The surface that the binder covers joins a loop-rich stretch at the target's N-terminus to nearby strands and helices, mixing nonpolar side chains with charged ones. The target is a helix-turn-helix DNA-binding protein from Caudoviricetes, possibly a single domain of it, and the binder is an 83-residue minibinder.

Target sequence: MTEPSLPKLSYNKREFAGSIGVSEATIDREIKAGRIEVRYIRGKVVIPYAEAVRYLNDAPTEREDD

Starting binder: SNNPLLAENDGELLTTSDVRRLMREATDYTAEQFGVSVRIARRIARPVMRKIDAAGDEPTNATANEWFREMRRGIVAEARRRQ

All structures here are computed, as is every verdict on whether a change strengthens, weakens or maintains binding; nothing is measured. Each step changes the binder and is compared with the baseline, the best design up to that point.

## Step 1: L14I and R21W

What happens when the starting binder receives L14I in a loop and R21W in helix 2?

Predicted binding is greatly reduced, and the baseline stands. Binder L14 originally rests against target I41, while R21 sits near the similarly charged target R39. Removing that repulsion might seem useful, but the variant cannot be placed reliably on the target. Either the branching of isoleucine or the bulk of tryptophan could be responsible.

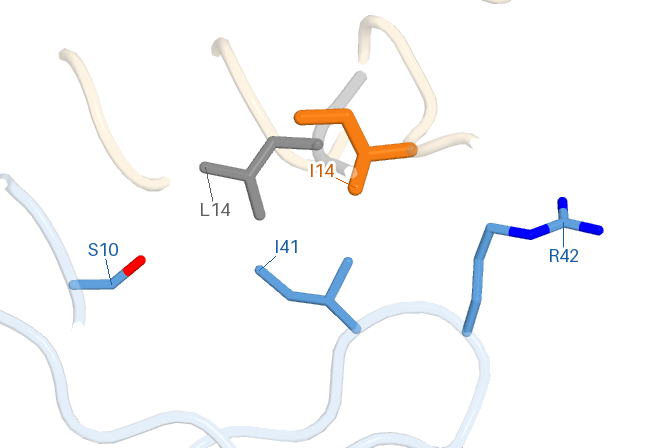
L14I is shown with the old side chain in gray, the new one in orange, and target S10, I41 and R42 in blue. These views use one predicted model apiece and draw its polar contacts as dashes; the text counts only contacts that most of the models share.

## Step 2: E32K and Q33L

How does the binder fare with E32K and Q33L, neighbors in helix 2?

It is predicted to bind more tightly and becomes the baseline. Position 32 has no lasting target contact before or after. Q33 lies against target M1 and hydrogen-bonds to target Y49; L33 gives up that bond and meets target M1 and E3. Elsewhere, binder A26 gains contact with Y49, while binder D10 loses its salt bridge to target R14. Nonpolar packing may suit this edge, though neither change is tested alone.

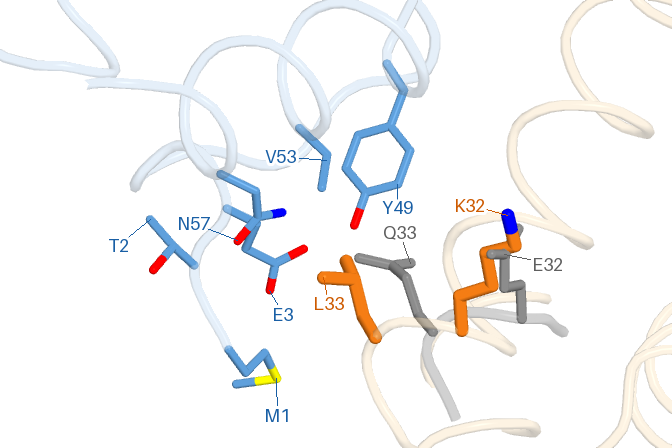
Q33L and E32K appear with target M1, T2, E3, Y49, V53 and N57.

## Step 3: E12D and A26S

What follows from E12D in a loop together with A26S in helix 2?

The pair is predicted to be severely damaging and is dropped. In the baseline, E12 forms a salt bridge with target R42, and A26 nestles against target Y49. No dependable bound arrangement emerges for the variant. Aspartate may fall short of its partner, or serine may put a hydroxyl where nonpolar contact is preferred.

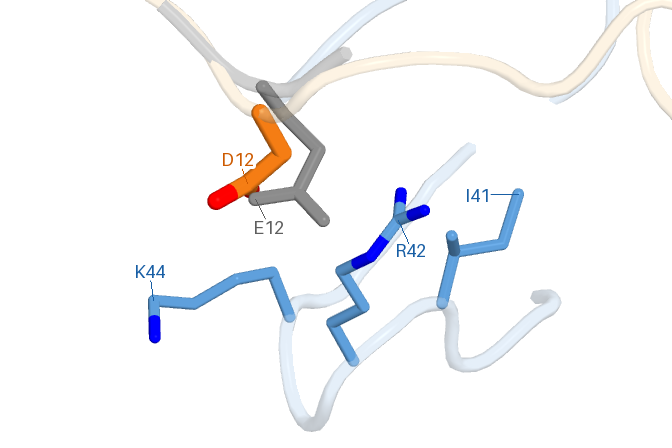
E12D is overlaid on the earlier design's pose, beside target I41, R42 and K44.

## Step 4: T15P

What does T15P do in the loop before helix 2?

This change is expected to help, and it is kept. T15 only grazes target R42, whereas P15 sits against both I41 and R42. Binder N9 gains a hydrogen bond to target E15, binder E12 a salt bridge to target K44, and binder D18 contact with I41, although binder L14 eases away from I41. Proline plausibly supplies a nonpolar ring while holding the loop in a suitable shape.

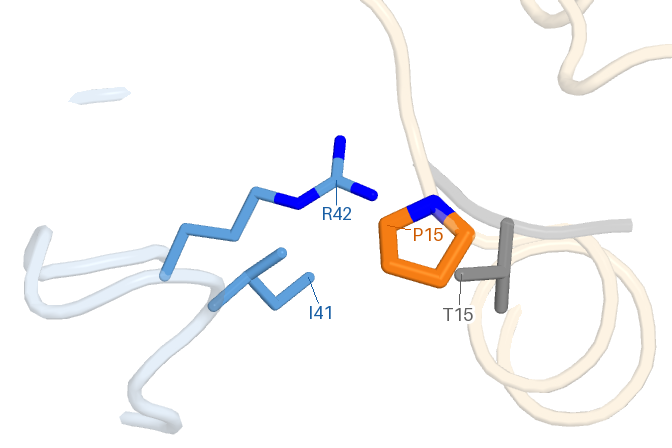
T15P is drawn next to target I41 and R42.

## Step 5: N9D and F68H

How do N9D in helix 1 and F68H in helix 4 affect the design?

The variant is predicted to bind far more weakly and is set aside. Baseline N9 hydrogen-bonds to target E15, and F68 lies among target P7, K8, L9 and Y49. With both replaced, the binder's placement is uncertain. Aspartate could repel E15, and the smaller, more polar histidine could fill the phenylalanine's site poorly.

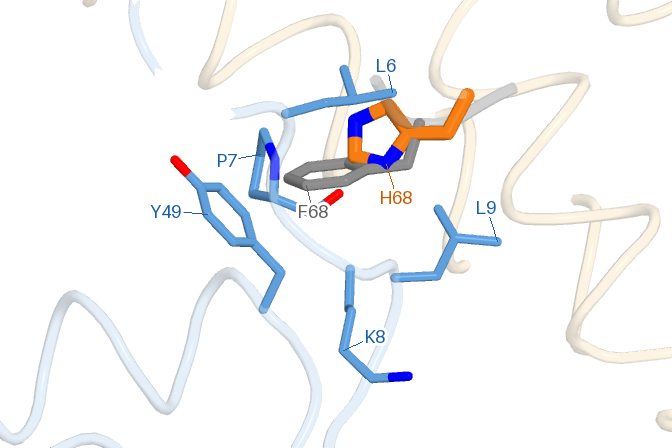
F68H is shown among target L6, P7, K8, L9 and Y49.

## Step 6: N2H

What is the effect of N2H, near the binder's N-terminus?

Predicted binding is essentially unchanged, so the baseline keeps N2. Neither side chain contacts the target consistently. The hydrogen bond from binder N9 to target E15 disappears without evident cost, which suggests that it contributes little.

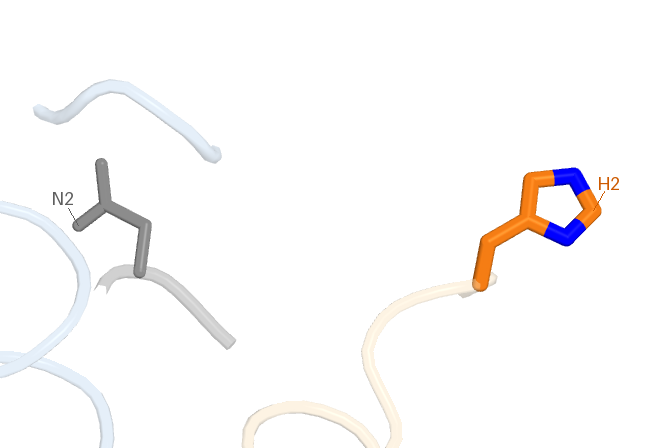
N2H is shown with the old binder overlaid on the new pose and no target residue near enough to draw.

## Step 7: A26S and F68R

What if A26S is combined with F68R?

Together they are expected to hurt badly, and neither is retained. Binder A26 and F68 both touch target Y49, and F68 also covers target P7, K8 and L9. The variant yields no trustworthy complex. Polar groups probably suit this patch poorly, in keeping with steps 3 and 5, but neither position is changed in isolation.

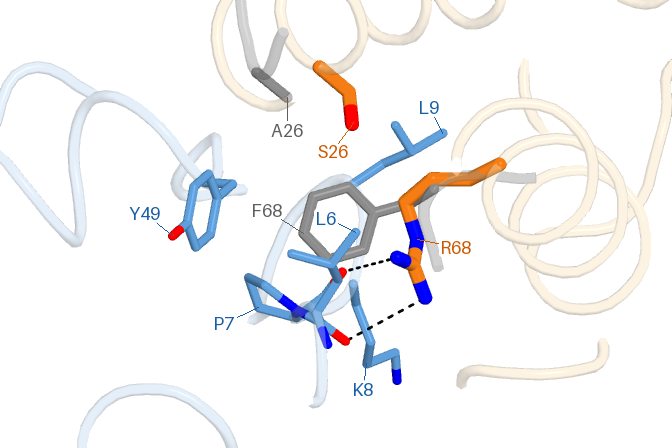
F68R and A26S appear with target L6, P7, K8, L9 and Y49.

## Step 8: A64L

How does the design respond to A64L in helix 4?

Predicted binding is sharply reduced, and alanine stays. A64 just brushes target L9, while leucine presses against it. Meanwhile, binder N9 and E12 lose their polar links to target E15 and K44, respectively. The larger side chain may crowd the site and disturb the fit elsewhere, so added contact need not mean a better interface.

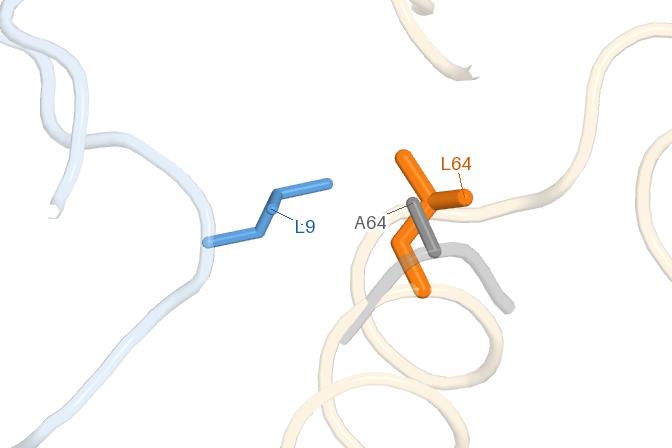
A64L is drawn beside target L9.

## Step 9: N2S and L33F

What comes of N2S near the N-terminus and L33F in helix 2?

The combination is predicted to be damaging, leaving the baseline in place. Position 2 remains without a stable partner, and F33 meets target M1, T2 and E3, just as L33 does in this baseline. Binder Y29 loses contact with target R54. The rigid ring may fit less well than leucine, but the contacts offer little explanation.

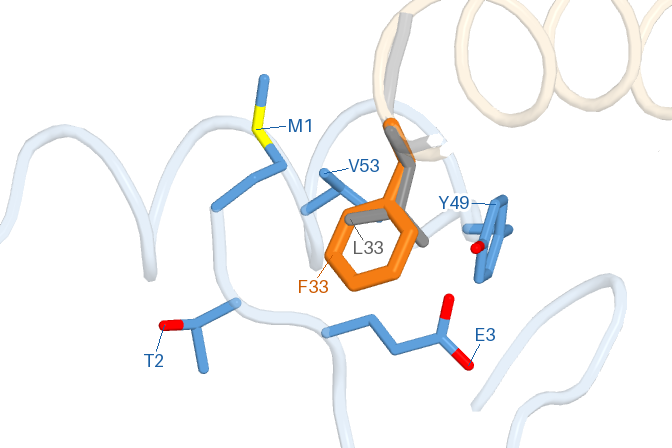
L33F is shown with target M1, T2, E3, Y49 and V53.

## Step 10: L6P and Y29F

Where do L6P in helix 1 and Y29F in helix 2 leave the design?

Predicted binding is improved, and both changes enter the baseline. Binder L6 touches target L6 and E15 and makes a backbone hydrogen bond to target K8; proline merely skims K8. Binder Y29 contacts target M1, A50, V53 and R54, whereas F29 settles on Y49, A50 and V53. Losing the hydroxyl may let the ring sit better on this largely nonpolar helical surface, although this step cannot separate the two changes.

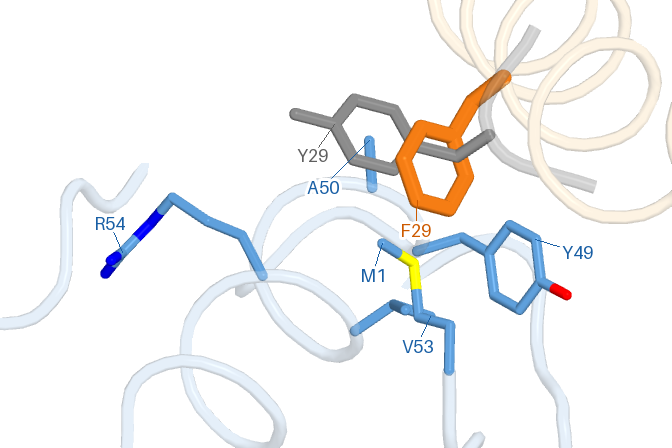
Y29F appears with target M1, Y49, A50, V53 and R54.

## Step 11: P6L

What happens when P6L restores the binder's leucine while F29 remains?

The reversal is predicted to be tolerated, with no clear gain, so P6 stays. Leucine regains contact with target L6 and E15 in place of proline's glancing touch on target K8. Since the two residues serve about equally well, Y29F is the likely source of the improvement in step 10.

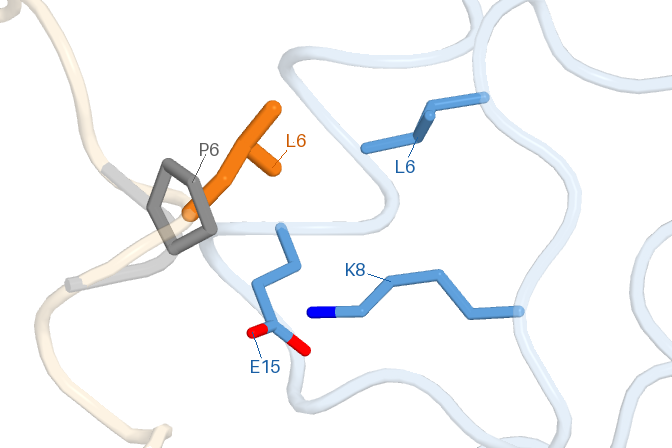
Binder change P6L is drawn with target L6, K8 and E15.

## Step 12: E12Q

What does removing a loop charge through E12Q do?

Predicted binding is about unchanged, and the baseline retains E12. The salt bridge to target K44 gives way to a faint contact, while binder N9 adds packing against target E15. That bridge therefore seems dispensable, perhaps because water competes well for charges at a protein's surface.

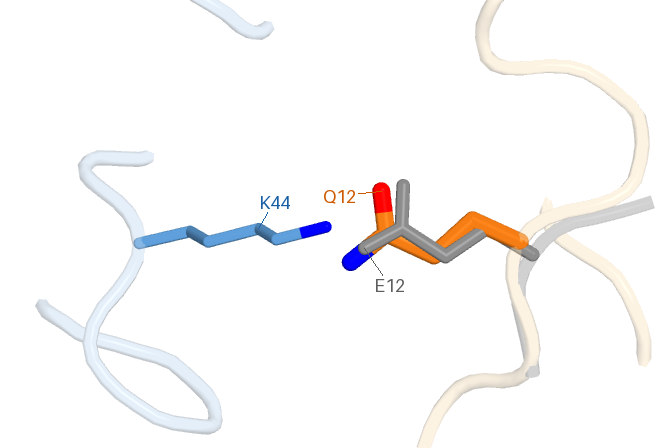
E12Q is shown beside target K44.

## Step 13: N2E

How does adding a negative charge through N2E turn out?

It is expected neither to help nor to hurt, and it is not carried forward. Like asparagine and histidine, glutamate finds no regular partner on the target. Binder position 2 appears to lie outside the interface.

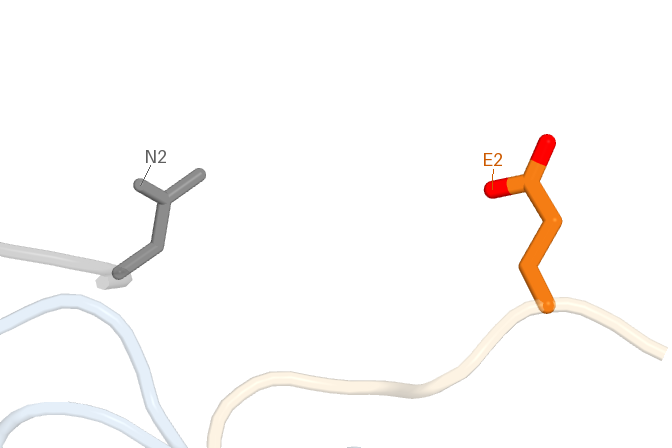
N2E is shown with the old binder superimposed on the new pose, and no target residue lies within drawing range.

## Step 14: L22F and E58Q

What results from L22F in helix 2 and E58Q in a loop?

This variant is predicted to bind more weakly and is discarded. L22 fits against target L9 and P48; phenylalanine also reaches target S10, R39 and V46. At binder position 58, a salt bridge to target R42 becomes a hydrogen bond. Binder P15 loses its packing on target I41 and R42, and binder E8 its salt bridge to target R14. The ring may push its surroundings apart, the lost charge may matter, or both.

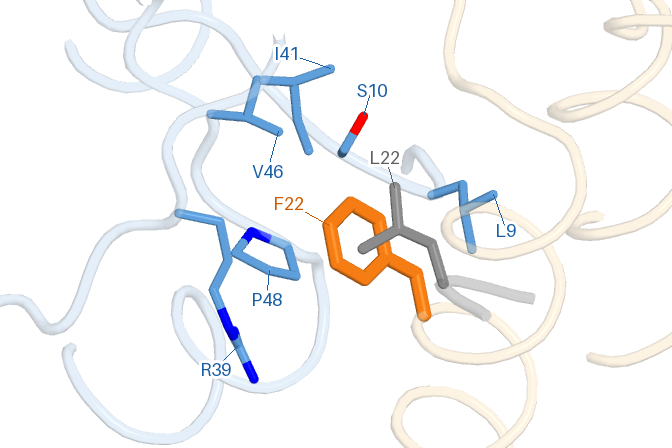
L22F appears among target L9, S10, R39, I41, V46 and P48.

## Step 15: E12F and T30A

How does the binder do with E12F in a loop and T30A in helix 2?

These changes are expected to hurt greatly, so the baseline holds. E12 pairs with target K44 and T30 lightly touches target Y49, but neither replacement keeps a steady contact. The binder shifts, losing links to target R14, I41 and R42. Because E12Q is tolerated, charge loss alone is an unlikely cause; the aromatic bulk of F12 or the trimming of T30 is more plausible.

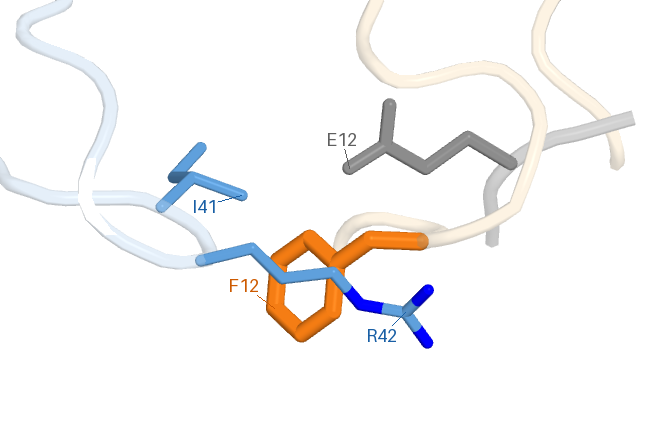
E12F is shown near target I41 and R42, with the old binder overlaid on the new pose.

## Step 16: L14E and L33E

What is the effect of two glutamates, L14E in a loop and L33E in helix 2?

Predicted binding is reduced, and both leucines stay. Position 14 makes only marginal contact with target I41 either way. E33 trades leucine's contacts with target M1 and E3 for packing and a hydrogen bond with target Y49, and binder R72 loses its salt bridge to E3. A negative charge near E3 may be unfavorable, though L14E could share the blame.

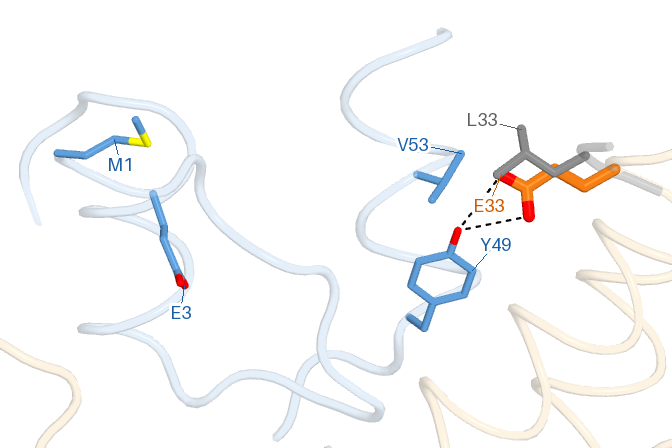
L33E is drawn with target M1, E3, Y49 and V53.

## Step 17: L22I and F34M

What do L22I and F34M, both nonpolar swaps in helix 2, bring about?

They are predicted to be highly damaging and are not kept. I22 preserves leucine's contacts with target L9 and P48 and adds target R39. M34 loses phenylalanine's slight touch on target E3, and binder L33 also parts from E3. These modest differences do not explain so large a drop, although isoleucine's branch near the backbone may suit the helix less well.

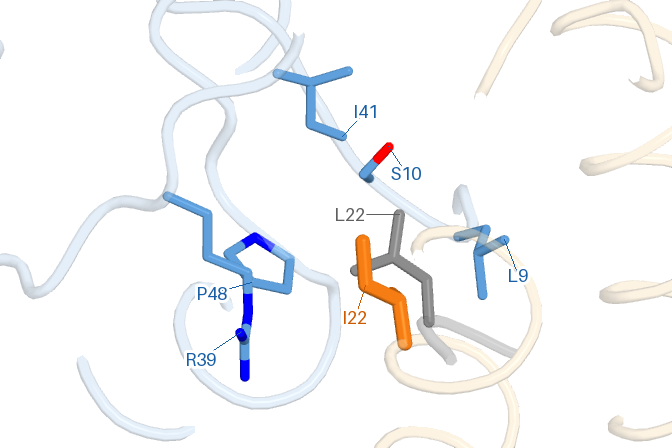
L22I is shown with target L9, S10, R39, I41 and P48.

## What this target wants

The best design overall is the baseline from step 10. It carries L6P, T15P, Y29F, E32K and Q33L and is predicted to bind far more tightly than the starting binder.

Its sequence: SNNPLPAENDGELLPTSDVRRLMREATDFTAKLFGVSVRIARRIARPVMRKIDAAGDEPTNATANEWFREMRRGIVAEARRRQ

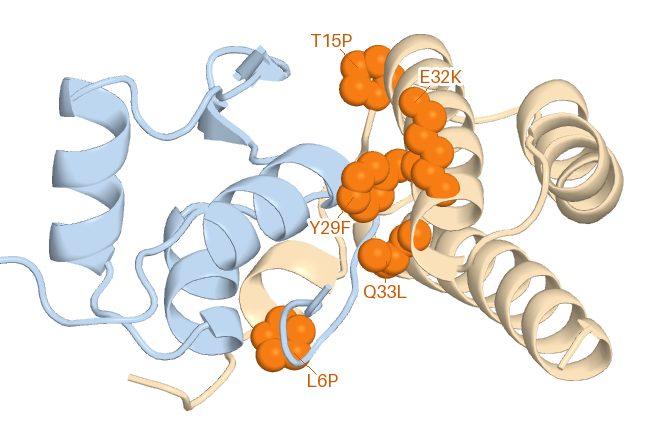
The whole final complex has the target in pale blue, the binder in pale orange, and side chains that differ from the start as orange spheres.

The predictions favor a closely fitted nonpolar center, with binder L22, M23 and F68 around target L9, F68 also reaching target Y49, and F29 on target Y49, A50 and V53. At the edges they favor proline at binder position 15, against target I41 and R42, and leucine at 33, beside target M1 and E3.

Polar contacts surround this center. Binder E8, E25, E58 and R72 pair with target R14, R39, R42 and E3, respectively, and binder N65 hydrogen-bonds to the backbone of target L9, though none of these is tested alone. Binder positions 2 and 6 appear permissive, and 12 accepts glutamine as well as glutamate.

The predictions argue most directly against enlarging binder A64 to leucine. With less certainty, because the changes come in pairs, they also disfavor polar replacements for A26 and F68, reshaping L22, and an aromatic or acidic side chain at position 33.